# A minibinder along the strand edge of a GCN5 family acetyltransferase

The starting design is a 73-residue minibinder that lays its second strand alongside the first strand of its target, a bacterial GCN5 family acetyltransferase, and rests a helix against a target helix. All structures and outcomes here are computed, not measured, and real binding may differ.

Target: MKIRRATYEDLPDLLRLYGFLQSDDPVPDFRDAAVHRHWEAILRDPRLLYFVAEAEGKVASTCTLTLIPNLNRAMRPYGLIENVVTDPDFRQQGLATGVLHAALAQAWREGCYKVMLLTGSKKAETLRFYEKAGFLRGIKTGFIAYPE

Starting design: SEEENREVEVEIEATFEDPDGEEFEIALVFPARESELTEELFKEGKEEIMDIARPKIEKLGAKLVSIRFKVSR

Predicted structure:
Amino acid sequence: MKIRRATYEDLPDLLRLYGFLQSDDPVPDFRDAAVHRHWEAILRDPRLLYFVAEAEGKVASTCTLTLIPNLNRAMRPYGLIENVVTDPDFRQQGLATGVLHAALAQAWREGCYKVMLLTGSKKAETLRFYEKAGFLRGIKTGFIAYPE
Amino acid sequence: SEEENREVEVEIEATFEDPDGEEFEIALVFPARESELTEELFKEGKEEIMDIARPKIEKLGAKLVSIRFKVSR
Repeated sequence: MKIRRATYEDLPDLLRLYGFLQSDDPVPDFRDAAVHRHWEAILRDPRLLYFVAEAEGKVASTCTLTLIPNLNRAMRPYGLIENVVTDPDFRQQGLATGVLHAALAQAWREGCYKVMLLTGSKKAETLRFYEKAGFLRGIKTGFIAYPE
Repeated sequence: SEEENREVEVEIEATFEDPDGEEFEIALVFPARESELTEELFKEGKEEIMDIARPKIEKLGAKLVSIRFKVSR
């Protein structure tokens, strides 16, 4: 496997992977010029970091890391991880672990004093997976608001 | 404080072998500043690879055979 930062050419594979997330929202069409412009804007932003794992010639797992500037904690940033997904055909090969470790390592090199993530899963296996990846649960209470 | 502290691409690639002679590879590819190319960076990258490989080391008896480092400008 190879763990690396996403490139422009990864757009079709990323959109395919997002199709495995728990969402009824349609996946954007990679042939749409507006989708490509959006991806280019993401790649230009030094605080929006996309990680991928390649296995068997395919991009099979991904996560995103957002670096958030901060005035508190001696002006050290903090990180948020979202969109952790692995192709079902490539599960249990360490790919998700690989992208999470790479995201954490980059966050520490960027000077982050913490990295957070939220999961909608209540499955013990999922919670154990994140704990094994180095996350502590129950430290904070998560709140979500949606538009009407 | 270097005014031309360029970003470079670092690749760390490790090859493992299980007791049956089957090989597998783990590679990390990430950007770093030239000032960050220290022994500690490469040690941390090796440790990350070992953490990823740990289930196969523990369950299958896989062992590290080789590791190599590449910097691209």

On the binder's second strand, E25, A27 and V29 form backbone hydrogen bonds with target M1 and I3. Around this pairing, binder I26 lies against target M1, A27 and V29 against K2, L28 against I3, F30 against R109, and P31 against R5. On the binder's helix, E48 and D51 meet target H101, E48 hydrogen-bonds to the backbone of target A102, and I52 touches target M1 and G98.

Each step makes replacements in the running best, initially this design.

## The paired strand and its surroundings

Step 1 makes V29→A, F30→I, L41→S and E48→I, and predicted target engagement is reduced relative to the running best. On the strand, A29 keeps its backbone bond but loses target K2, while I30 only grazes target A102 and R109. On the helix, S41 loses a faint contact with target R109, and I48 trades target H101 and A102 for A105. A new salt bridge from binder E11 to target K2 apparently cannot offset these changes.

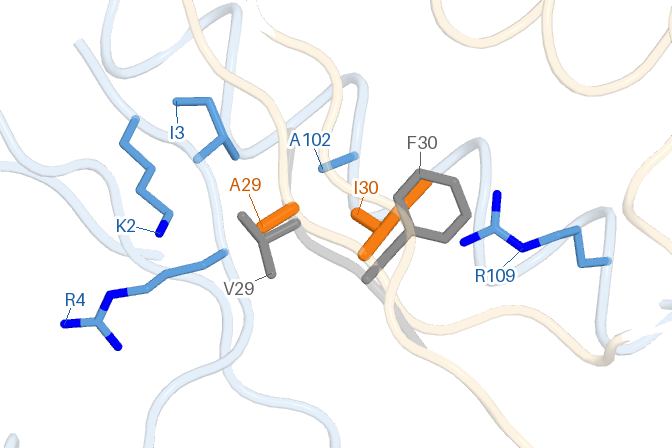
V29→A and F30→I, with old side chains in gray, new ones in orange, and target K2, I3, R4, A102 and R109 in blue. Each close-up shows one of several predicted models, with close polar atoms joined by dashes; the text follows the consensus of the predictions, so the two can differ.

After step 2, with F30→L, E36→K, E48→D and I52→T, the binder is predicted to bind far more loosely. It has no reliable placement, so only the old contacts offer clues. Side chains facing target R109, H101 and G98 all shrink, and the loop at binder position 36 gains a positive charge near target R109. Any of these could contribute.

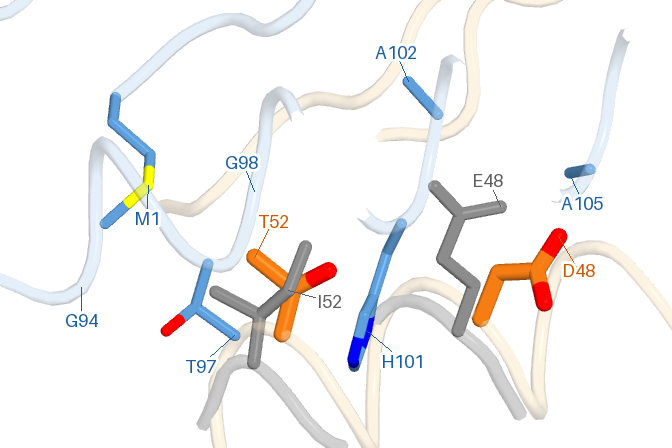
I52→T and E48→D, laid onto the earlier pose near target M1, G98, H101 and A102.

In step 3, V29→Y and F30→D are expected to make the binder stick far less tightly. No dependable complex emerges. Tyrosine may crowd the strand beside target K2, and aspartate, though opposite in charge to target R109, lacks the broad face that phenylalanine offers it.

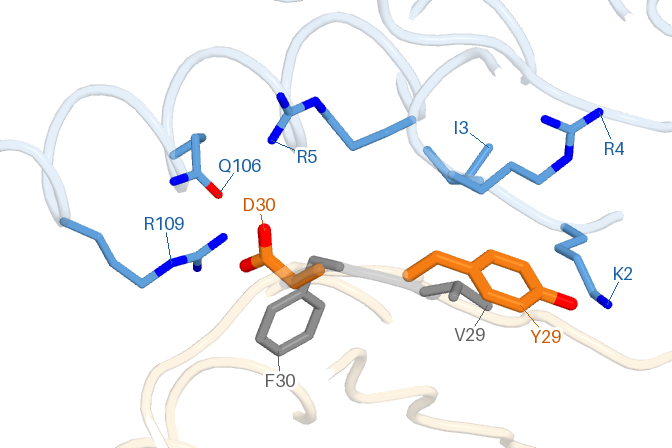
V29→Y and F30→D, laid onto the earlier pose near target K2, R4, Q106 and R109.

Step 4 combines I26→F, A27→S, P31→E and D51→A, and computed engagement is greatly reduced. The original residues touch target M1, K2, R5 and H101 respectively, but the variant's position is uncertain. With the strand and helix changed together, the loss cannot be assigned to one replacement.

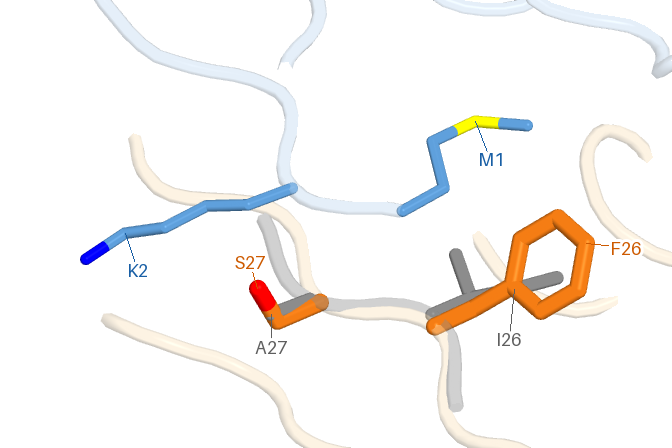
A27→S and I26→F beside target M1 and K2.

After E11→G, E25→L, I26→V and E36→F in step 5, the binder is predicted to bind more loosely. Beforehand, binder positions 25 and 26 meet target M1, while E11 and E36 skim target K2 and R109. The new contacts cannot be read with confidence. Glycine might loosen the binder's first strand, since it generally supports sheets poorly.

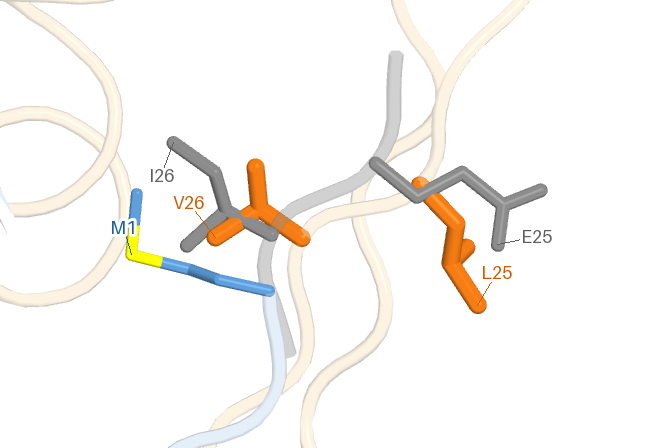
E25→L and I26→V beside target M1.

Step 6, F30→E with K56→Q, makes the modelled binder stick far less tightly. It finds no convincing seat on the target. Helix residue K56 has no lasting target contact to lose, so suspicion falls on removing the F30 ring from target R109. As in step 3, an acid seems a poor substitute.

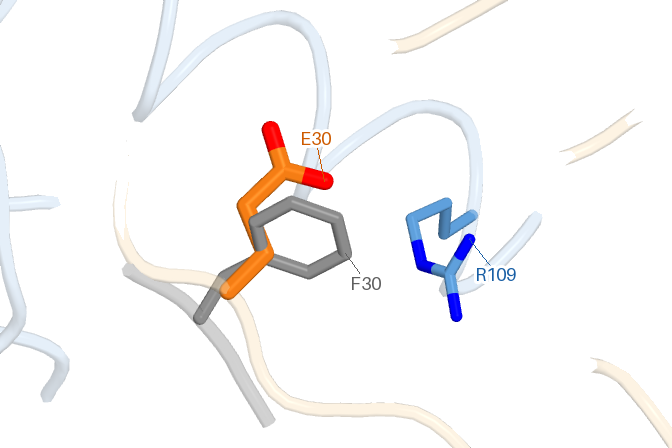
F30→E beside target R109.

## The helix facing target H101

Step 7 makes E48→L alone, and predicted engagement improves relative to the running best. This helix position gives up its hydrogen bond to target A102 but stays against target H101. Leucine plausibly fits the patch without the cost of partly burying a charge. Shape may matter too, since isoleucine here did not rescue step 1. L48 is carried forward.

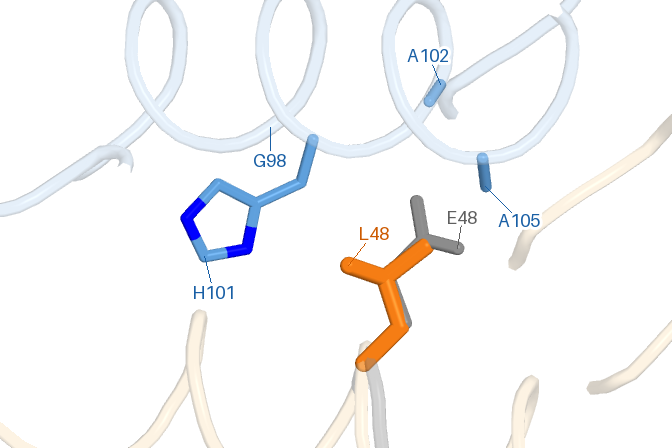
E48→L among target G98, H101, A102 and A105.

## The strands beside target M1 and K2

After E25→H in step 8, the binder is expected to bind as before. Histidine, early in the second strand, keeps the hydrogen bond to target M1, which uses only backbone atoms.

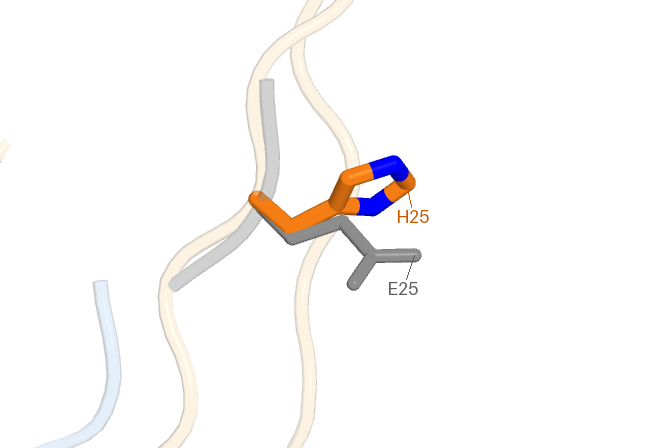
E25→H, with no target residue near enough to be drawn.

In step 9, E25→F leaves the modelled binder sticking much as before. The backbone bond persists and the ring adds contact with target M1, to no evident benefit.

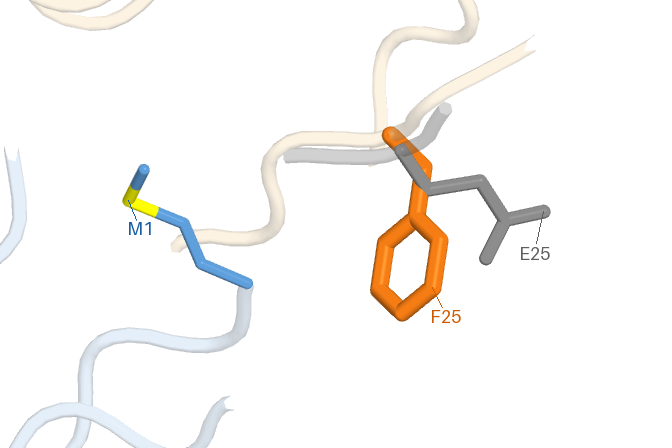
E25→F beside target M1.

With E25→K in step 10, computed engagement is comparable to the running best. The bond to target M1 survives the charge reversal, and binder I52 picks up target H101. The side chain at position 25 appears to matter little, and E25 stays.

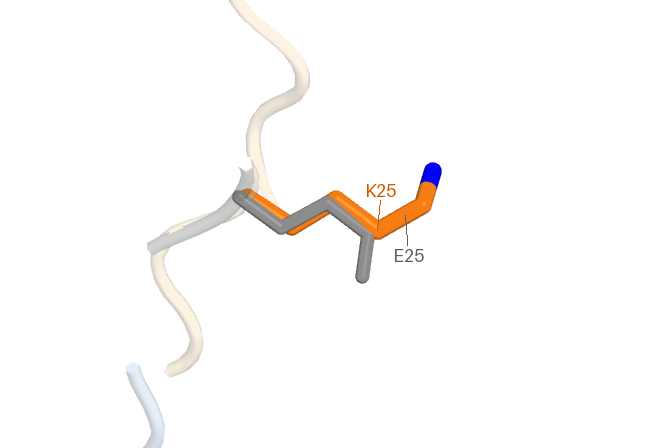
E25→K, with no target residue within drawing range.

After E11→K in step 11, the binder is predicted to bind far more loosely. Glutamate on the first strand only brushes target K2, but lysine puts a like charge close to it. Repulsion is the natural inference, and it suggests that even a marginal contact can constrain charge.

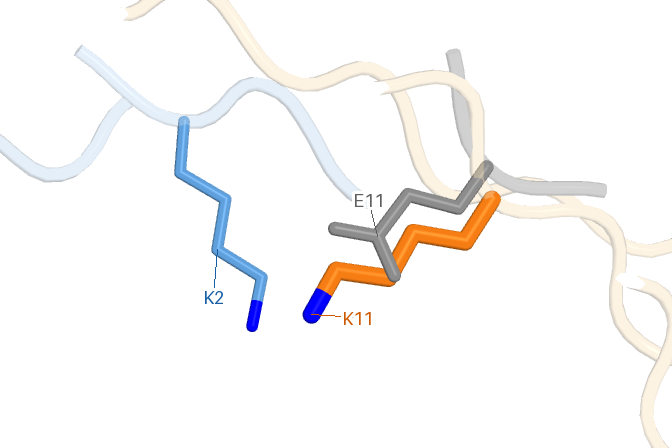
E11→K beside target K2.

Step 12, V29→N, is expected to make the binder stick far less tightly. Like valine in the running best, asparagine lies against target K2 and R4 and bonds to the backbone of target I3, so the contacts do not explain the result. Valine's nonpolar, β-branched side chain may support the strand better.

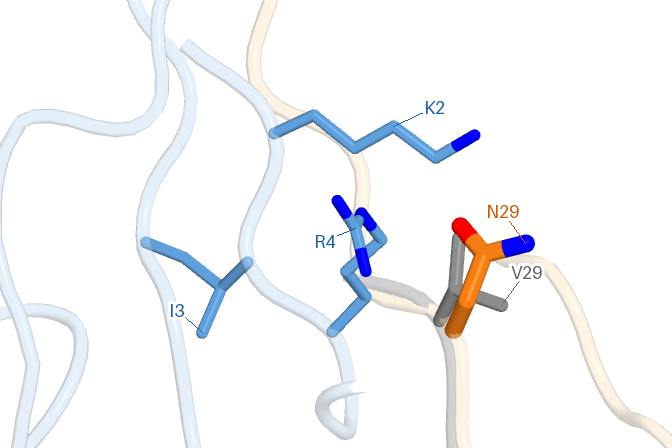
V29→N opposite target K2, I3 and R4.

Step 13 brings V29→Q, F30→W, R33→Q and E36→D, and predicted engagement falls sharply. No trustworthy arrangement results. Binder R33 and loop residue E36 have little or no target contact to begin with. Likelier causes are the polar glutamine facing target K2 and R4 and the larger ring facing target R109.

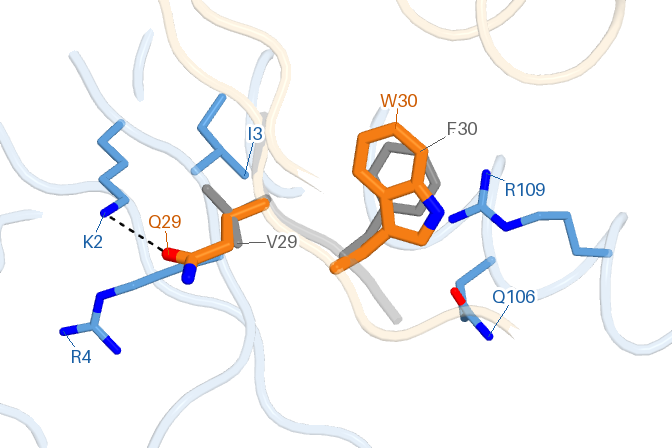
V29→Q and F30→W near target K2, I3, R4, Q106 and R109.

After V29→W alone in step 14, the binder is expected to bind far more loosely. Its placement becomes uncertain, perhaps because tryptophan cannot fit where valine meets target K2 and R4. A preference for a compact, β-branched residue would fit all the replacements tried here.

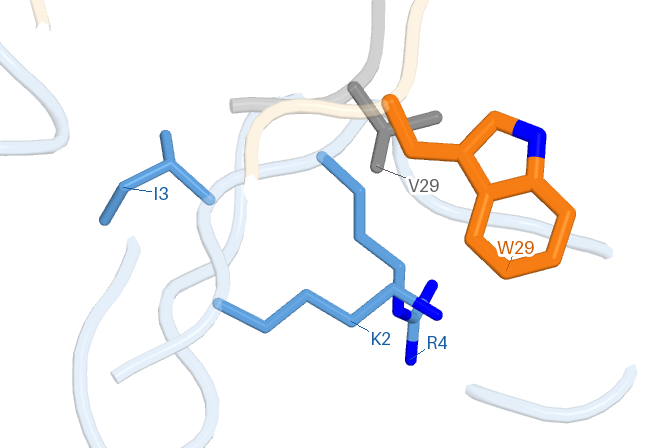
V29→W opposite target K2, I3 and R4.

## Across the helix and strand contacts

In step 15, G45→A and D51→L make the modelled binder stick more tightly. Both sit on the helix. D51 only grazes target H101 in the running best, whereas leucine settles against it, plausibly extending the nonpolar surface beside L48. Position 45 has no steady target contact before or after, but alanine may stabilize the helix. Their contributions are not separated, and both are carried forward.

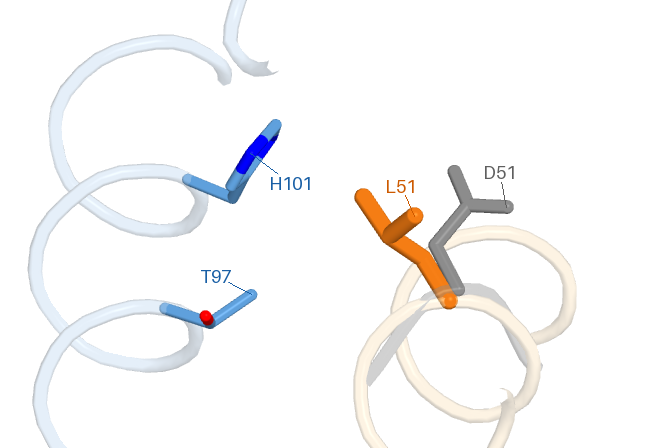
D51→L beside target T97 and H101.

Step 16 pairs F30→I with L48→Y, and computed engagement is greatly reduced. The binder can no longer be placed reliably. Isoleucine removes the strand's ring from target R109, and tyrosine may be too bulky for leucine's site by target H101. Either could be responsible.

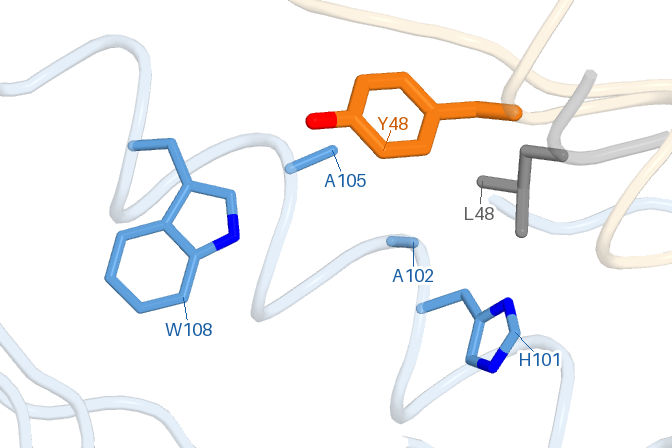
L48→Y among target H101, A102, A105 and W108.

After V8→A, I26→V, A27→I and I57→V in step 17, the binder is predicted to bind more tightly. I27 keeps the backbone bonds to target M1 and I3 and still meets target K2, now with a larger, strand-favoring side chain. V26 only skims target M1, while positions 8 on the first strand and 57 on the helix remain without steady contact.

Elsewhere, binder L48 gains target A105, V29 leaves target K2 and rests on R4, and I52 loses target M1. A firmer strand or a small shift in seating could explain the gain, though no replacement is isolated. All four enter the running best.

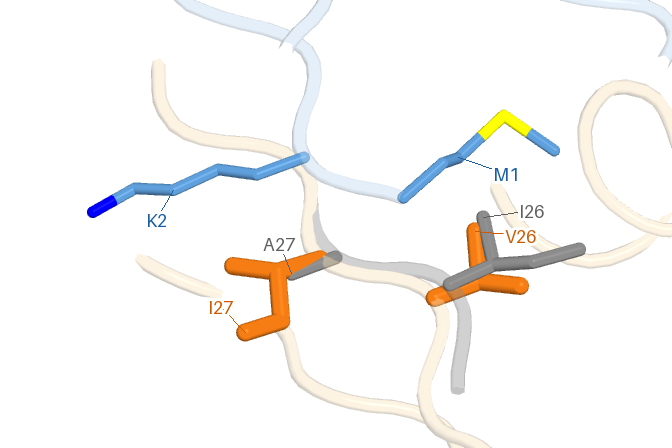
A27→I and I26→V beside target M1 and K2.

In step 18, E25→P is expected to leave the binder sticking about as before. The backbone bond to target M1 remains. Proline has no amide hydrogen, so this position presumably bonds through its carbonyl oxygen. The running best keeps E25.

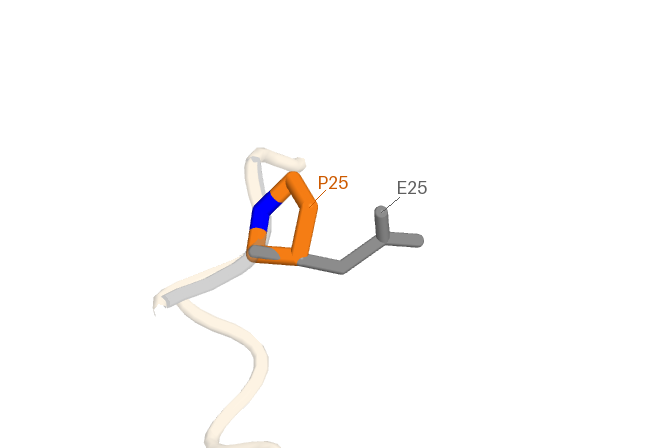
E25→P, with no target residue close enough to appear.

Step 19 makes F30→Q, L41→I, L51→Q and I52→L, and predicted engagement drops far below the running best. Q30 makes only glancing contact with target A105 and R109, and binder L48 loses target A105. On the helix, I41 now meets target R109, while Q51 and L52 retain target H101 and G98. Exchanging two nonpolar side chains for glutamine may outweigh the added contact.

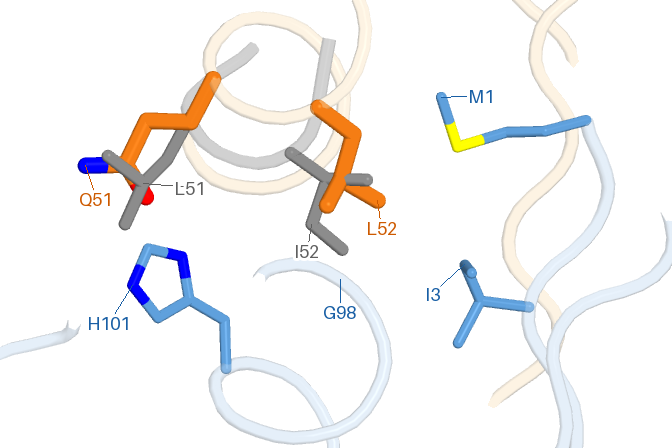
I52→L and L51→Q near target M1, I3, G98 and H101.

## The whole interface

The overall best is the design from step 17, which carries V8→A, I26→V, A27→I, G45→A, E48→L, D51→L and I57→V. It is predicted to bind far better than the start, with a confidently modelled interface.

Final design: SEEENREAEVEIEATFEDPDGEEFEVILVFPARESELTEELFKEAKELIMLIARPKVEKLGAKLVSIRFKVSR

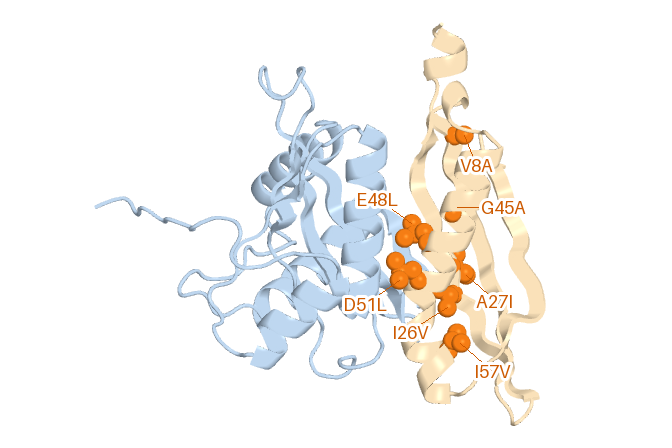
The final complex, with the target in pale blue, the binder in pale orange and side chains that differ from the start as orange spheres.

The predictions favor a binder strand whose positions 25, 27 and 29 pair with the backbone of target M1 and I3. Position 25 accepts varied side chains, and isoleucine at 27 sits well against target K2. Position 29 favors valine over the polar or bulky alternatives tried. Binder L28 covers target I3, F30 lies against target R109, and P31 makes a backbone hydrogen bond to that same arginine. Every variant lacking F30 fares worse, although each also carries other replacements.

On the binder's helix, the predictions favor leucine over acidic residues at 48 and, less certainly, 51, facing target H101 and A105, with I52 against target G98. They argue against a positive charge at binder position 11 near target K2, and against giving up the F30 ring to offer target R109 an opposite charge.